Designing a minibinder against uracil phosphoribosyltransferase

A tyrosine on one strand of uracil phosphoribosyltransferase, a pyrimidine salvage enzyme, is the landmark of the site where this 68-residue minibinder is modelled. All structures and outcomes here are computed predictions rather than measurements, and real binding may differ.

The target sequence: MHIHYISEQNSILNHFLAQIRDIHIQKDSMRFRKNIERIGEIMAYELSKTLEYRAIDVQTPLGIKHTTTIAEPVVLCSILRAGLALHQGFMNFFDNAENGFVSAYRHHYDNDDKFDILVEYQAAPSFEGKNLILIDPMLATGQSIVAVLHKLHLEQKPKEIHIAVVIATPEGIDYLQKNLPENCHLWVAALDDRLNEKNYILPGLGDAGDLAYGSKL

The starting binder: GRSFTIREFFEEAAREGLGVPRSDVEAMERIQPGQRVNIKFPPDDPRYLEALREILDFATAVVANRER

Computed backbone of the complex, before any changes:
Amino acid sequence: MHIHYISEQNSILNHFLAQIRDIHIQKDSMRFRKNIERIGEIMAYELSKTLEYRAIDVQTPLGIKHTTTIAEPVVLCSILRAGLALHQGFMNFFDNAENGFVSAYRHHYDNDDKFDILVEYQAAPSFEGKNLILIDPMLATGQSIVAVLHKLHLEQKPKEIHIAVVIATPEGIDYLQKNLPENCHLWVAALDDRLNEKNYILPGLGDAGDLAYGSKL
Amino acid sequence: GRSFTIREFFEEAAREGLGVPRSDVEAMERIQPGQRVNIKFPPDDPRYLEALREILDFATAVVANRER
């Protein structure tokens, strides 16, 4: 797995990350969604540098510019409702990409010690031969990402697989490395310390879906 | 579960009171032809309507982004 830590150097990304974490600023859900969107735009730019390009000629009013464009199509696919704002940031830059999504949830069994990740619904195009970008704002345990990718990968072979997350943990990254192909790319805006006993990210930010769109009843 | 084409999905959303302009349906069919929607919940599950809303919001965002 190729892991890219986007916040290795100080940048305006730090500003957006601070605002999604701050207990007072995050209460403004519109700003929370906008900051996640801006993080997604930064991640899309950095990710685009690893794609393959082909030569093109562009006619300007003053002449021909010899330049490049992305060689293979991009598919943006997000997990959960919390991924929608991050997905928008990617769409703003990959503005001709195809789009899909998967909703999954943690199902607890009666004995409380066990759970599965279940796919509730999905809408997705073909990934065959395309650059797949799987978008999920939070990499806690990594179980949702692995379950979703195993389901998607059974039927189709994307050219490349990229996973884009805002906040990750070492536990989540380790889980992905053990359960996904070595040629996958992981893009991380911020690496946090650990999971707590309830599998919440520390220091994290809280519940990204609830902060973006309100609590489910 | 239930499986839909894009048009079947929009027809189902309209039956549940979540209609969108026909132009958005036509745009989505043009943008991502052959895309399918799968929902595990039966129609009488409260989560079914929430699933339709989330999918519809996503589809609307895709159309709005592409038409800009």

That tyrosine is target Y121, initially surrounded by binder I39, F41, A51, E54 and I55. The binder's second strand pairs with the target strand running from E120 to A124, while its third helix crosses target F101 and N99. Each step mutates the best design so far, called the incumbent.

Is the Q32R/F58M variant a stronger or weaker binder than the starting design? Weaker, by prediction, so neither mutation is kept. Binder Q32, in a loop, rests against target E98 and hydrogen bonds to N99, while binder F58, in the third helix, lies against target H87, N99, G100 and F101. The variant cannot be placed reliably on the target, and either mutation could be responsible.

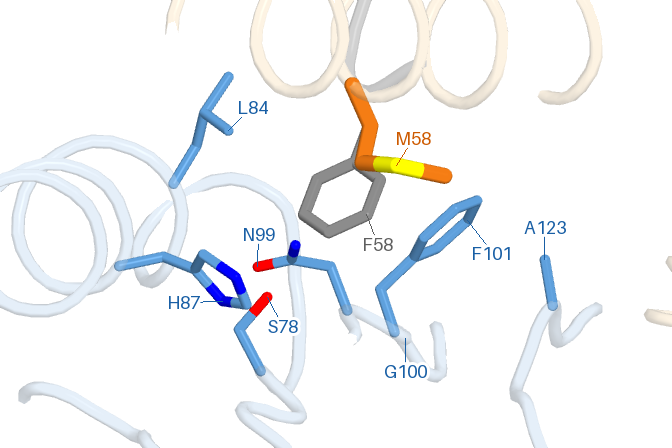
F58M laid onto the earlier pose, with the old side chain gray, the new one orange and target residues including H87, N99 and F101 blue. Throughout, dashed lines are the polar contacts of just the one model drawn; the discussion ignores those that don't recur across predictions.

Does the G34S variant outperform the incumbent at binding? Yes, it is predicted to, and it becomes the new incumbent. The binder's loop glycine makes no consistent contact, whereas serine hydrogen bonds to the backbone of target S126. A small polar group anchoring a flexible loop plausibly outweighs the hydrogen bond lost between binder N65 and target Q88.

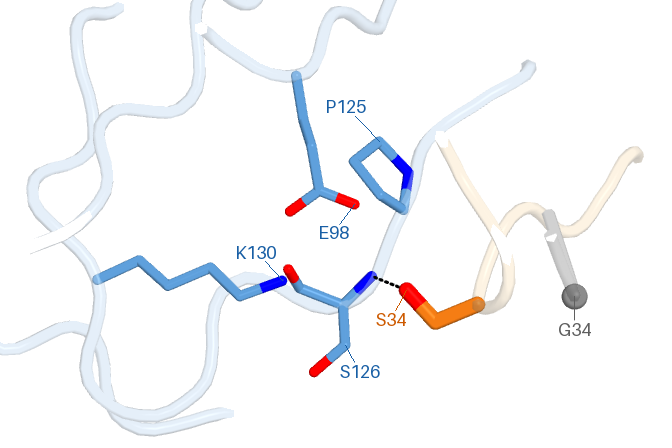
G34S beside target E98, P125, S126 and K130.

How would I39W change the interaction with the target? It is expected to weaken it, so isoleucine stays. Both side chains reach target Y121 from the binder's second strand. With tryptophan, binder R47 gains a salt bridge to target E120, but binder Q35 and E54 lose their packing against target A123 and Y121 respectively, and binder K40 loses a hydrogen bond to target Y105. The larger ring probably disturbs the fit of its neighbours.

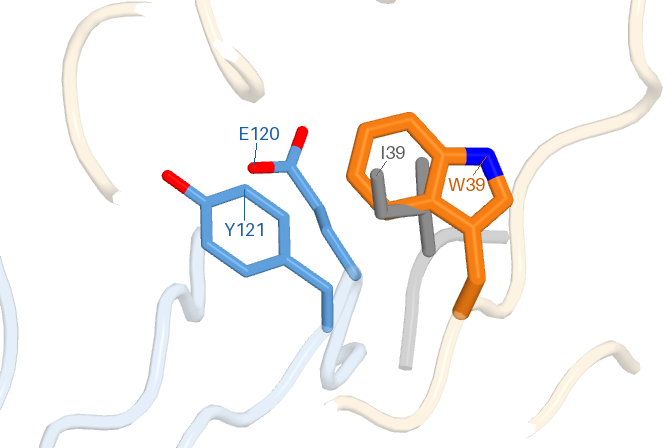
I39W with target E120 and Y121.

True or false: Q32H/R36F would cost the binder some of its binding. True; the predicted loss is large, and the incumbent stands. Binder Q32 hydrogen bonds to target N99, and binder R36, in the second strand, pairs backbone to backbone with target A124. No dependable arrangement emerges for the variant. Phenylalanine could in principle keep a backbone bond, which casts suspicion on Q32H, but this step does not separate the two.

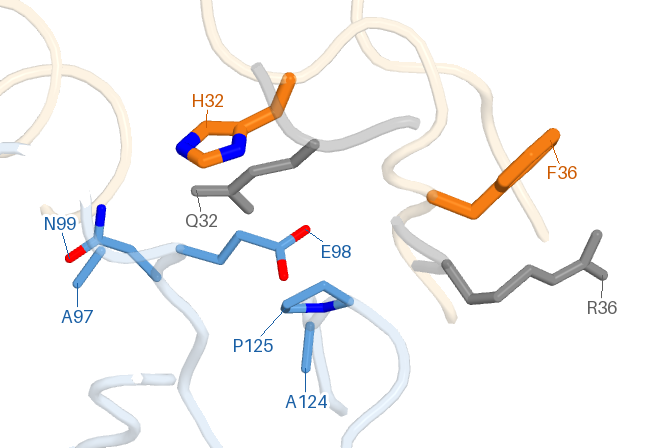
Q32H/R36F near target E98, N99, A124 and P125.

Should I expect Q32Y/K40F to leave binding intact, or change it? Expect a change, much for the worse; both mutations are dropped. Binder K40, just past the second strand, hydrogen bonds to target Y105 and meets target E120 through packing and backbone pairing. Rigid rings may suit neither this spot nor binder Q32's polar contact with target N99, though the variant's position is too uncertain to show which matters.

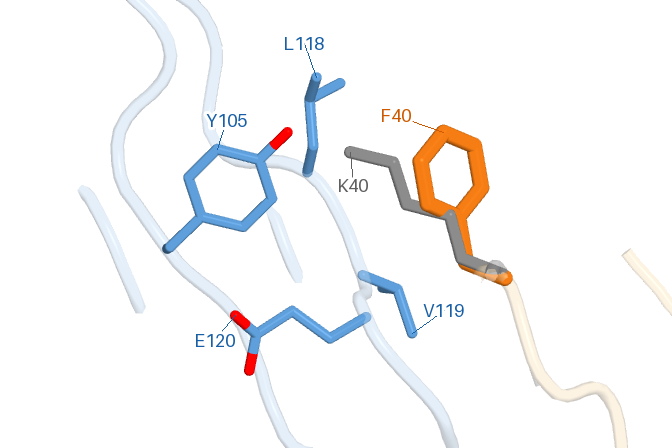
K40F overlaid on the earlier pose, near target Y105 and E120.

Would the A51E/F58E variant bind less well than the incumbent? Yes, far less well in the prediction, and it is set aside. From the third helix, binder A51 touches target Y121 and binder F58 covers the patch around target F101. The variant has no trustworthy placement. A likely reason is the cost of pulling charged carboxylates out of water and against aromatic rings, at either position or both.

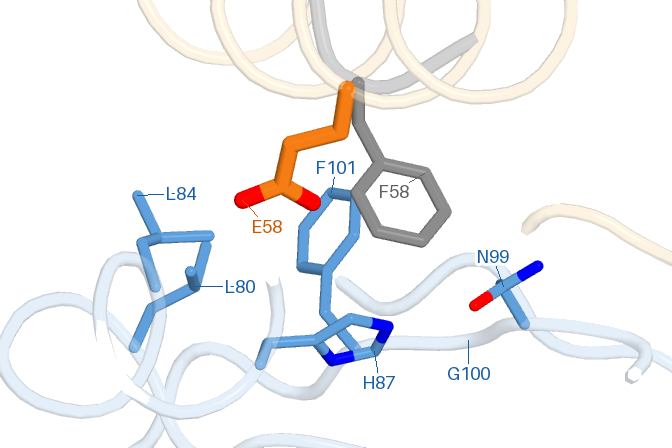
F58E overlaid on the earlier pose, among target L80, L84, H87 and F101.

Is the V62S/R68Q variant a stronger or weaker binder than the incumbent? It is predicted to be weaker, so the incumbent remains. Binder V62, in the third helix, sits against target N99, which serine only grazes. The binder's terminal R68 merely brushes target N92, and glutamine there finds no regular partner. Binder S34 gains packing on target S126 and binder N65 regains its bond to target Q88, but binder Q32 loses a hydrogen bond to target N99 and binder Q35 stops packing against target A123. Removing valine seems the likelier cause, since the arginine has little to lose.

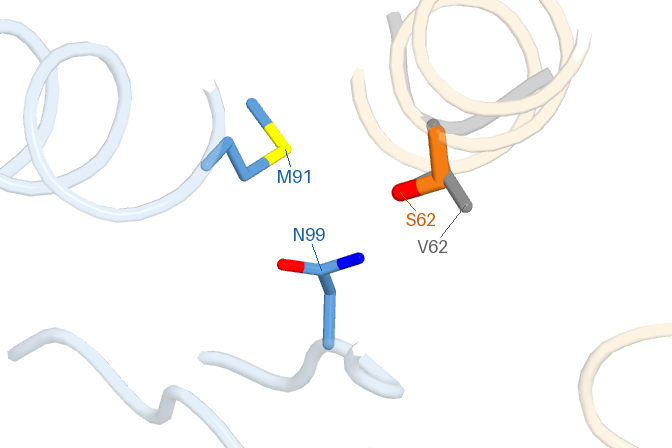
V62S with target M91 and N99.

Does the F58Y variant outperform the incumbent at binding? No, it is predicted to underperform and is not kept. Tyrosine adds hydrogen bonds to the backbone of target N99 and G100 and reaches target A123, while giving up phenylalanine's contact with target H87. These contacts do not readily explain the result. Perhaps the new bonds fail to repay the cost of burying a hydroxyl there.

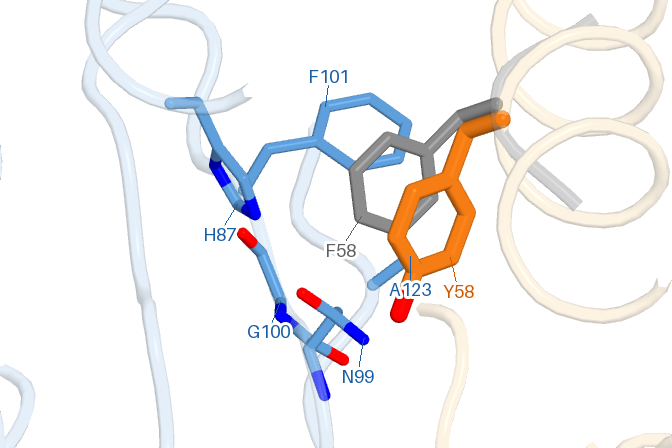
F58Y among target H87, N99, G100, F101 and A123.

How would I55Q change the interaction with the target? It would sharply weaken the modelled interaction, so I55 stays. This residue of the binder's third helix nestles against the rings of target F101 and Y121. With glutamine, the binder finds no well-defined position. The mutation acts alone, suggesting that this aromatic surface needs a nonpolar partner here.

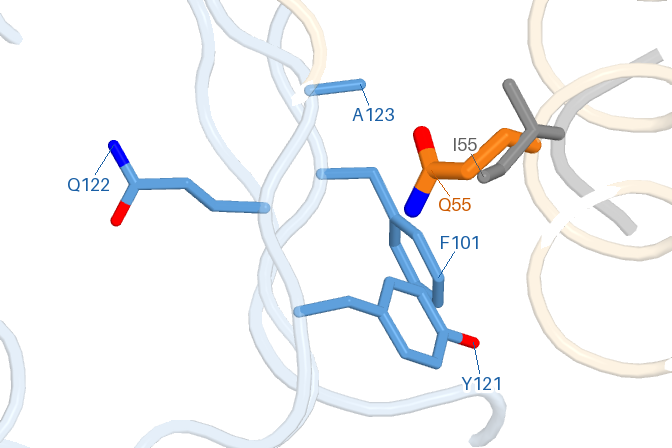
I55Q facing target F101, Y121, Q122 and A123.

True or false: K40R would cost the binder some of its binding. False; predicted binding is about the same, and the incumbent keeps its lysine. Arginine preserves the backbone pairing and packing with target E120 but lacks the hydrogen bond to target Y105. That bond appears dispensable when another long, positive side chain fills the position.

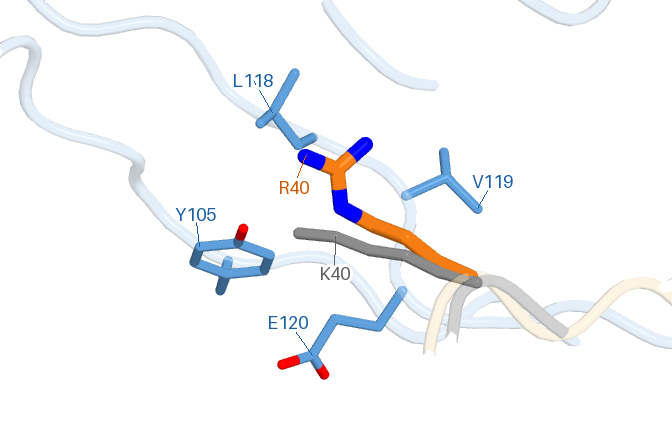
K40R beside target Y105, L118, V119 and E120.

Should I expect Q35Y/F58Q to leave binding intact, or change it? Expect a change, much for the better; both mutations join G34S in the new incumbent. In the binder's loop, Y35 gives up glutamine's hydrogen bond to the backbone of target A123 but still lies against A123 and A124. In the helix, Q58 keeps only target F101 from phenylalanine's partners and adds a hydrogen bond to target Y121.

The surroundings adjust too. Binder I55 now reaches target A123 and binder V62 reaches target F101, while binder N38 and F41 lose packing on target Q122 and Y121, and binder K40 loses its bond to target Y105. A flat ring may cover the small alanines well, and a slimmer polar residue may let the helix settle, but neither mutation can claim the gain alone.

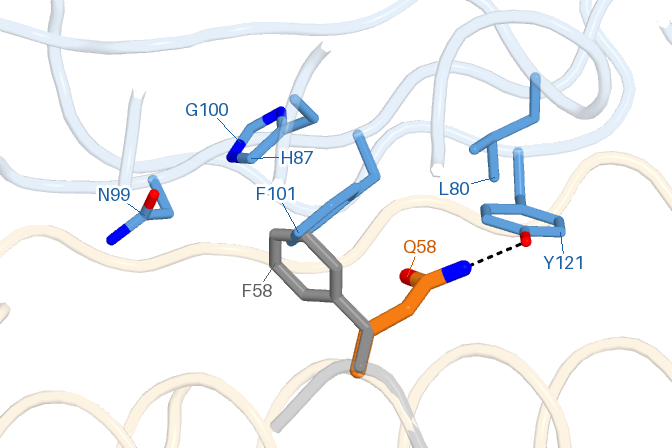
F58Q among target H87, N99, F101 and Y121.

Would the Y35D variant bind less well than the incumbent? Yes, it is predicted to bind far less well, and Y35 stays. The binder's ring over target A123 and A124 gives way to a short, charged side chain, and no reliable complex results. Aspartate probably offers those methyl groups too little nonpolar surface and is costly to shield from water.

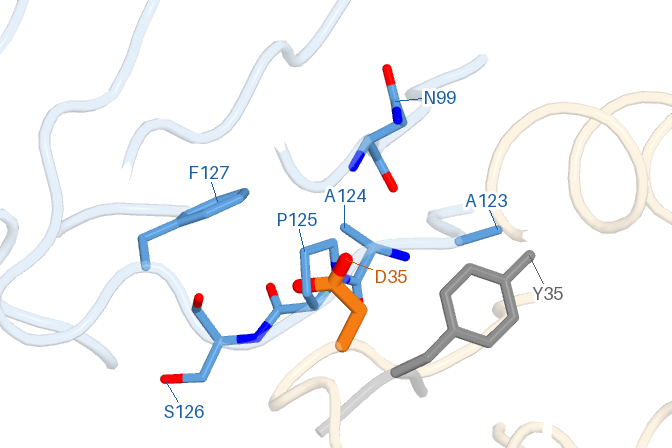
Y35D overlaid on the earlier pose, near target A123, A124 and P125.

Is the Q32A variant a stronger or weaker binder than the incumbent? Much weaker, as computed, so glutamine is retained. Alanine lacks the reach and the amide with which binder Q32 meets target E98 and N99, and the variant's placement is unresolved. This step isolates the position. It also fits the earlier losses involving arginine, histidine and tyrosine there, suggesting that glutamine's length and hydrogen bonding are hard to replace.

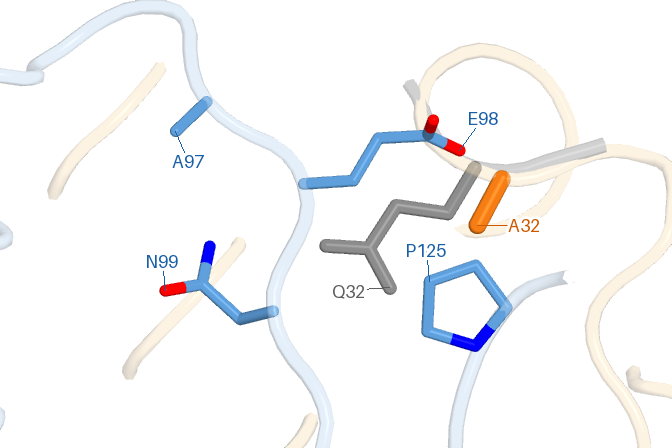
Q32A overlaid on the earlier pose, beside target A97, E98, N99 and P125.

Does the I39N/E54F variant outperform the incumbent at binding? No, its predicted binding falls far short, and it is discarded. Binder I39 packs against target Y121, which asparagine hardly reaches. Binder F54 keeps touching that ring and adds target L80 and L84, but cannot make glutamate's hydrogen bond to it. Binder Q58 also loses its bond to target Y121, and binder Q32 and V37 lose packing on target N99 and A123. The new hydrophobic contacts apparently cannot offset a looser hold on the tyrosine.

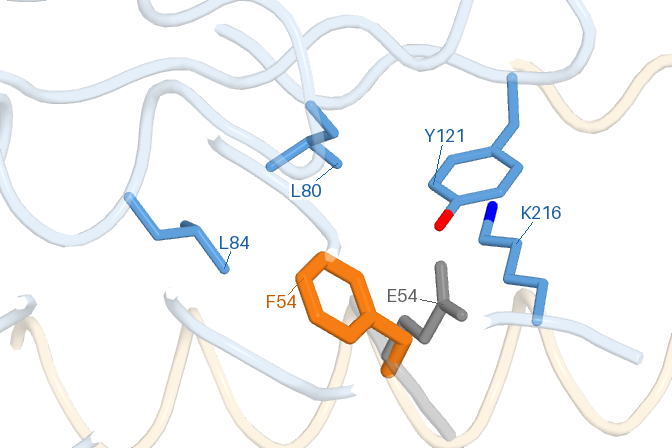
E54F with target L80, L84, Y121 and K216.

How would K40D/Q58F change the interaction with the target? It is predicted to weaken it greatly, so the incumbent holds. Binder D40 keeps the backbone pairing with target E120 and forms a salt bridge with target K151, but loses lysine's packing on E120. Binder F58 returns to its old patch, without the hydrogen bond to target Y121, and binder V62 leaves target F101. Added contacts from binder Y35, F41 and R47 to target P125, Y121 and E120 do not rescue it. The result fits a useful role for Q58, although placing an acid beside target E120 could also be to blame.

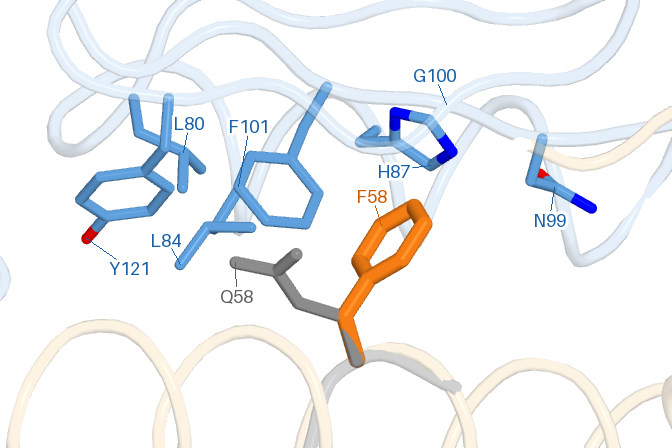
Q58F among target H87, N99, G100, F101 and Y121.

True or false: I55W/Q58W would cost the binder some of its binding. True, a great deal of predicted binding is lost, and neither mutation is kept. Binder I55 fits against target Y121 and A123, and binder Q58, a helical turn away, spans target F101 and Y121. The variant cannot be positioned with confidence. Two tryptophans probably overfill the space between the helix and the target.

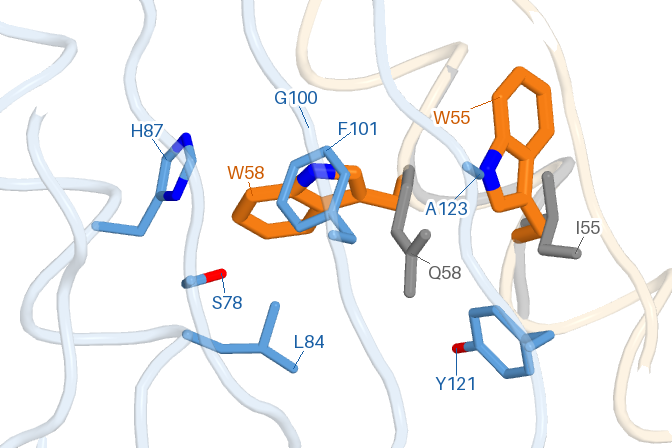
I55W/Q58W overlaid on the earlier pose, near target H87, F101, Y121 and A123.

Should I expect Y35F to leave binding intact, or change it? Expect it to stay about intact; the incumbent keeps Y35. Phenylalanine in this binder loop covers target A123 and A124 just as tyrosine does. Set beside the aspartate result, this suggests that the ring does the work and the hydroxyl adds little.

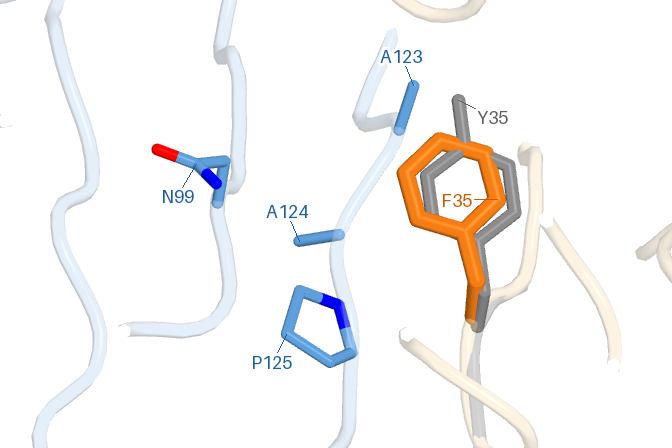
Y35F beside target N99, A123, A124 and P125.

The best design overall carries G34S/Q35Y/F58Q. Its interface is modelled with confidence, and it is predicted to bind far better than the starting design.

Its sequence: GRSFTIREFFEEAAREGLGVPRSDVEAMERIQPSYRVNIKFPPDDPRYLEALREILDQATAVVANRER

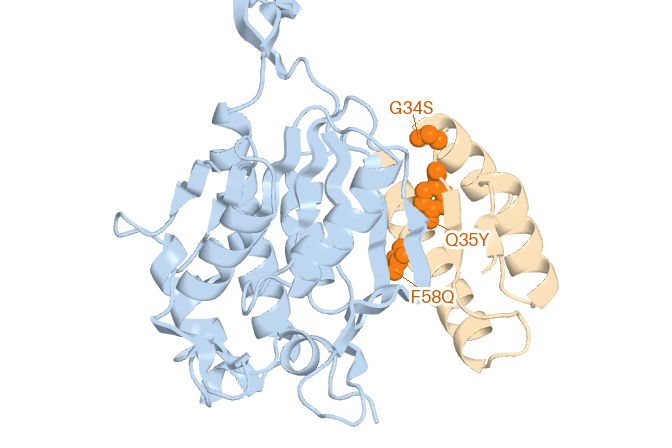
The whole final complex, with the target pale blue, the binder pale orange and the side chains that differ from the start as orange spheres.

The predictions favor a binder that pairs its backbone at positions 36, 38 and 40 with target A124, Q122 and E120, and that encloses target Y121. Around that ring they favor isoleucine at binder positions 39 and 55 and a small residue at 51, with E54 and Q58 supplying hydrogen bonds, although the evidence for the last three comes mainly from paired mutations. In the binder's loop they favor glutamine at 32 for target N99, serine at 34 for the backbone of target S126, and tyrosine or phenylalanine at 35 over the target's alanines. Lysine and arginine serve alike at binder position 40, and valine appears to suit 62.

The predictions disfavor replacing binder Q32, putting tryptophans around target Y121, making binder position 55 polar, or using tyrosine at 58. Aspartate at 35 fares poorly, as do the variants carrying acids at 40 or at 51 and 58. Across these steps, a new hydrogen bond or salt bridge is no guarantee of better predicted binding when the existing packing suffers.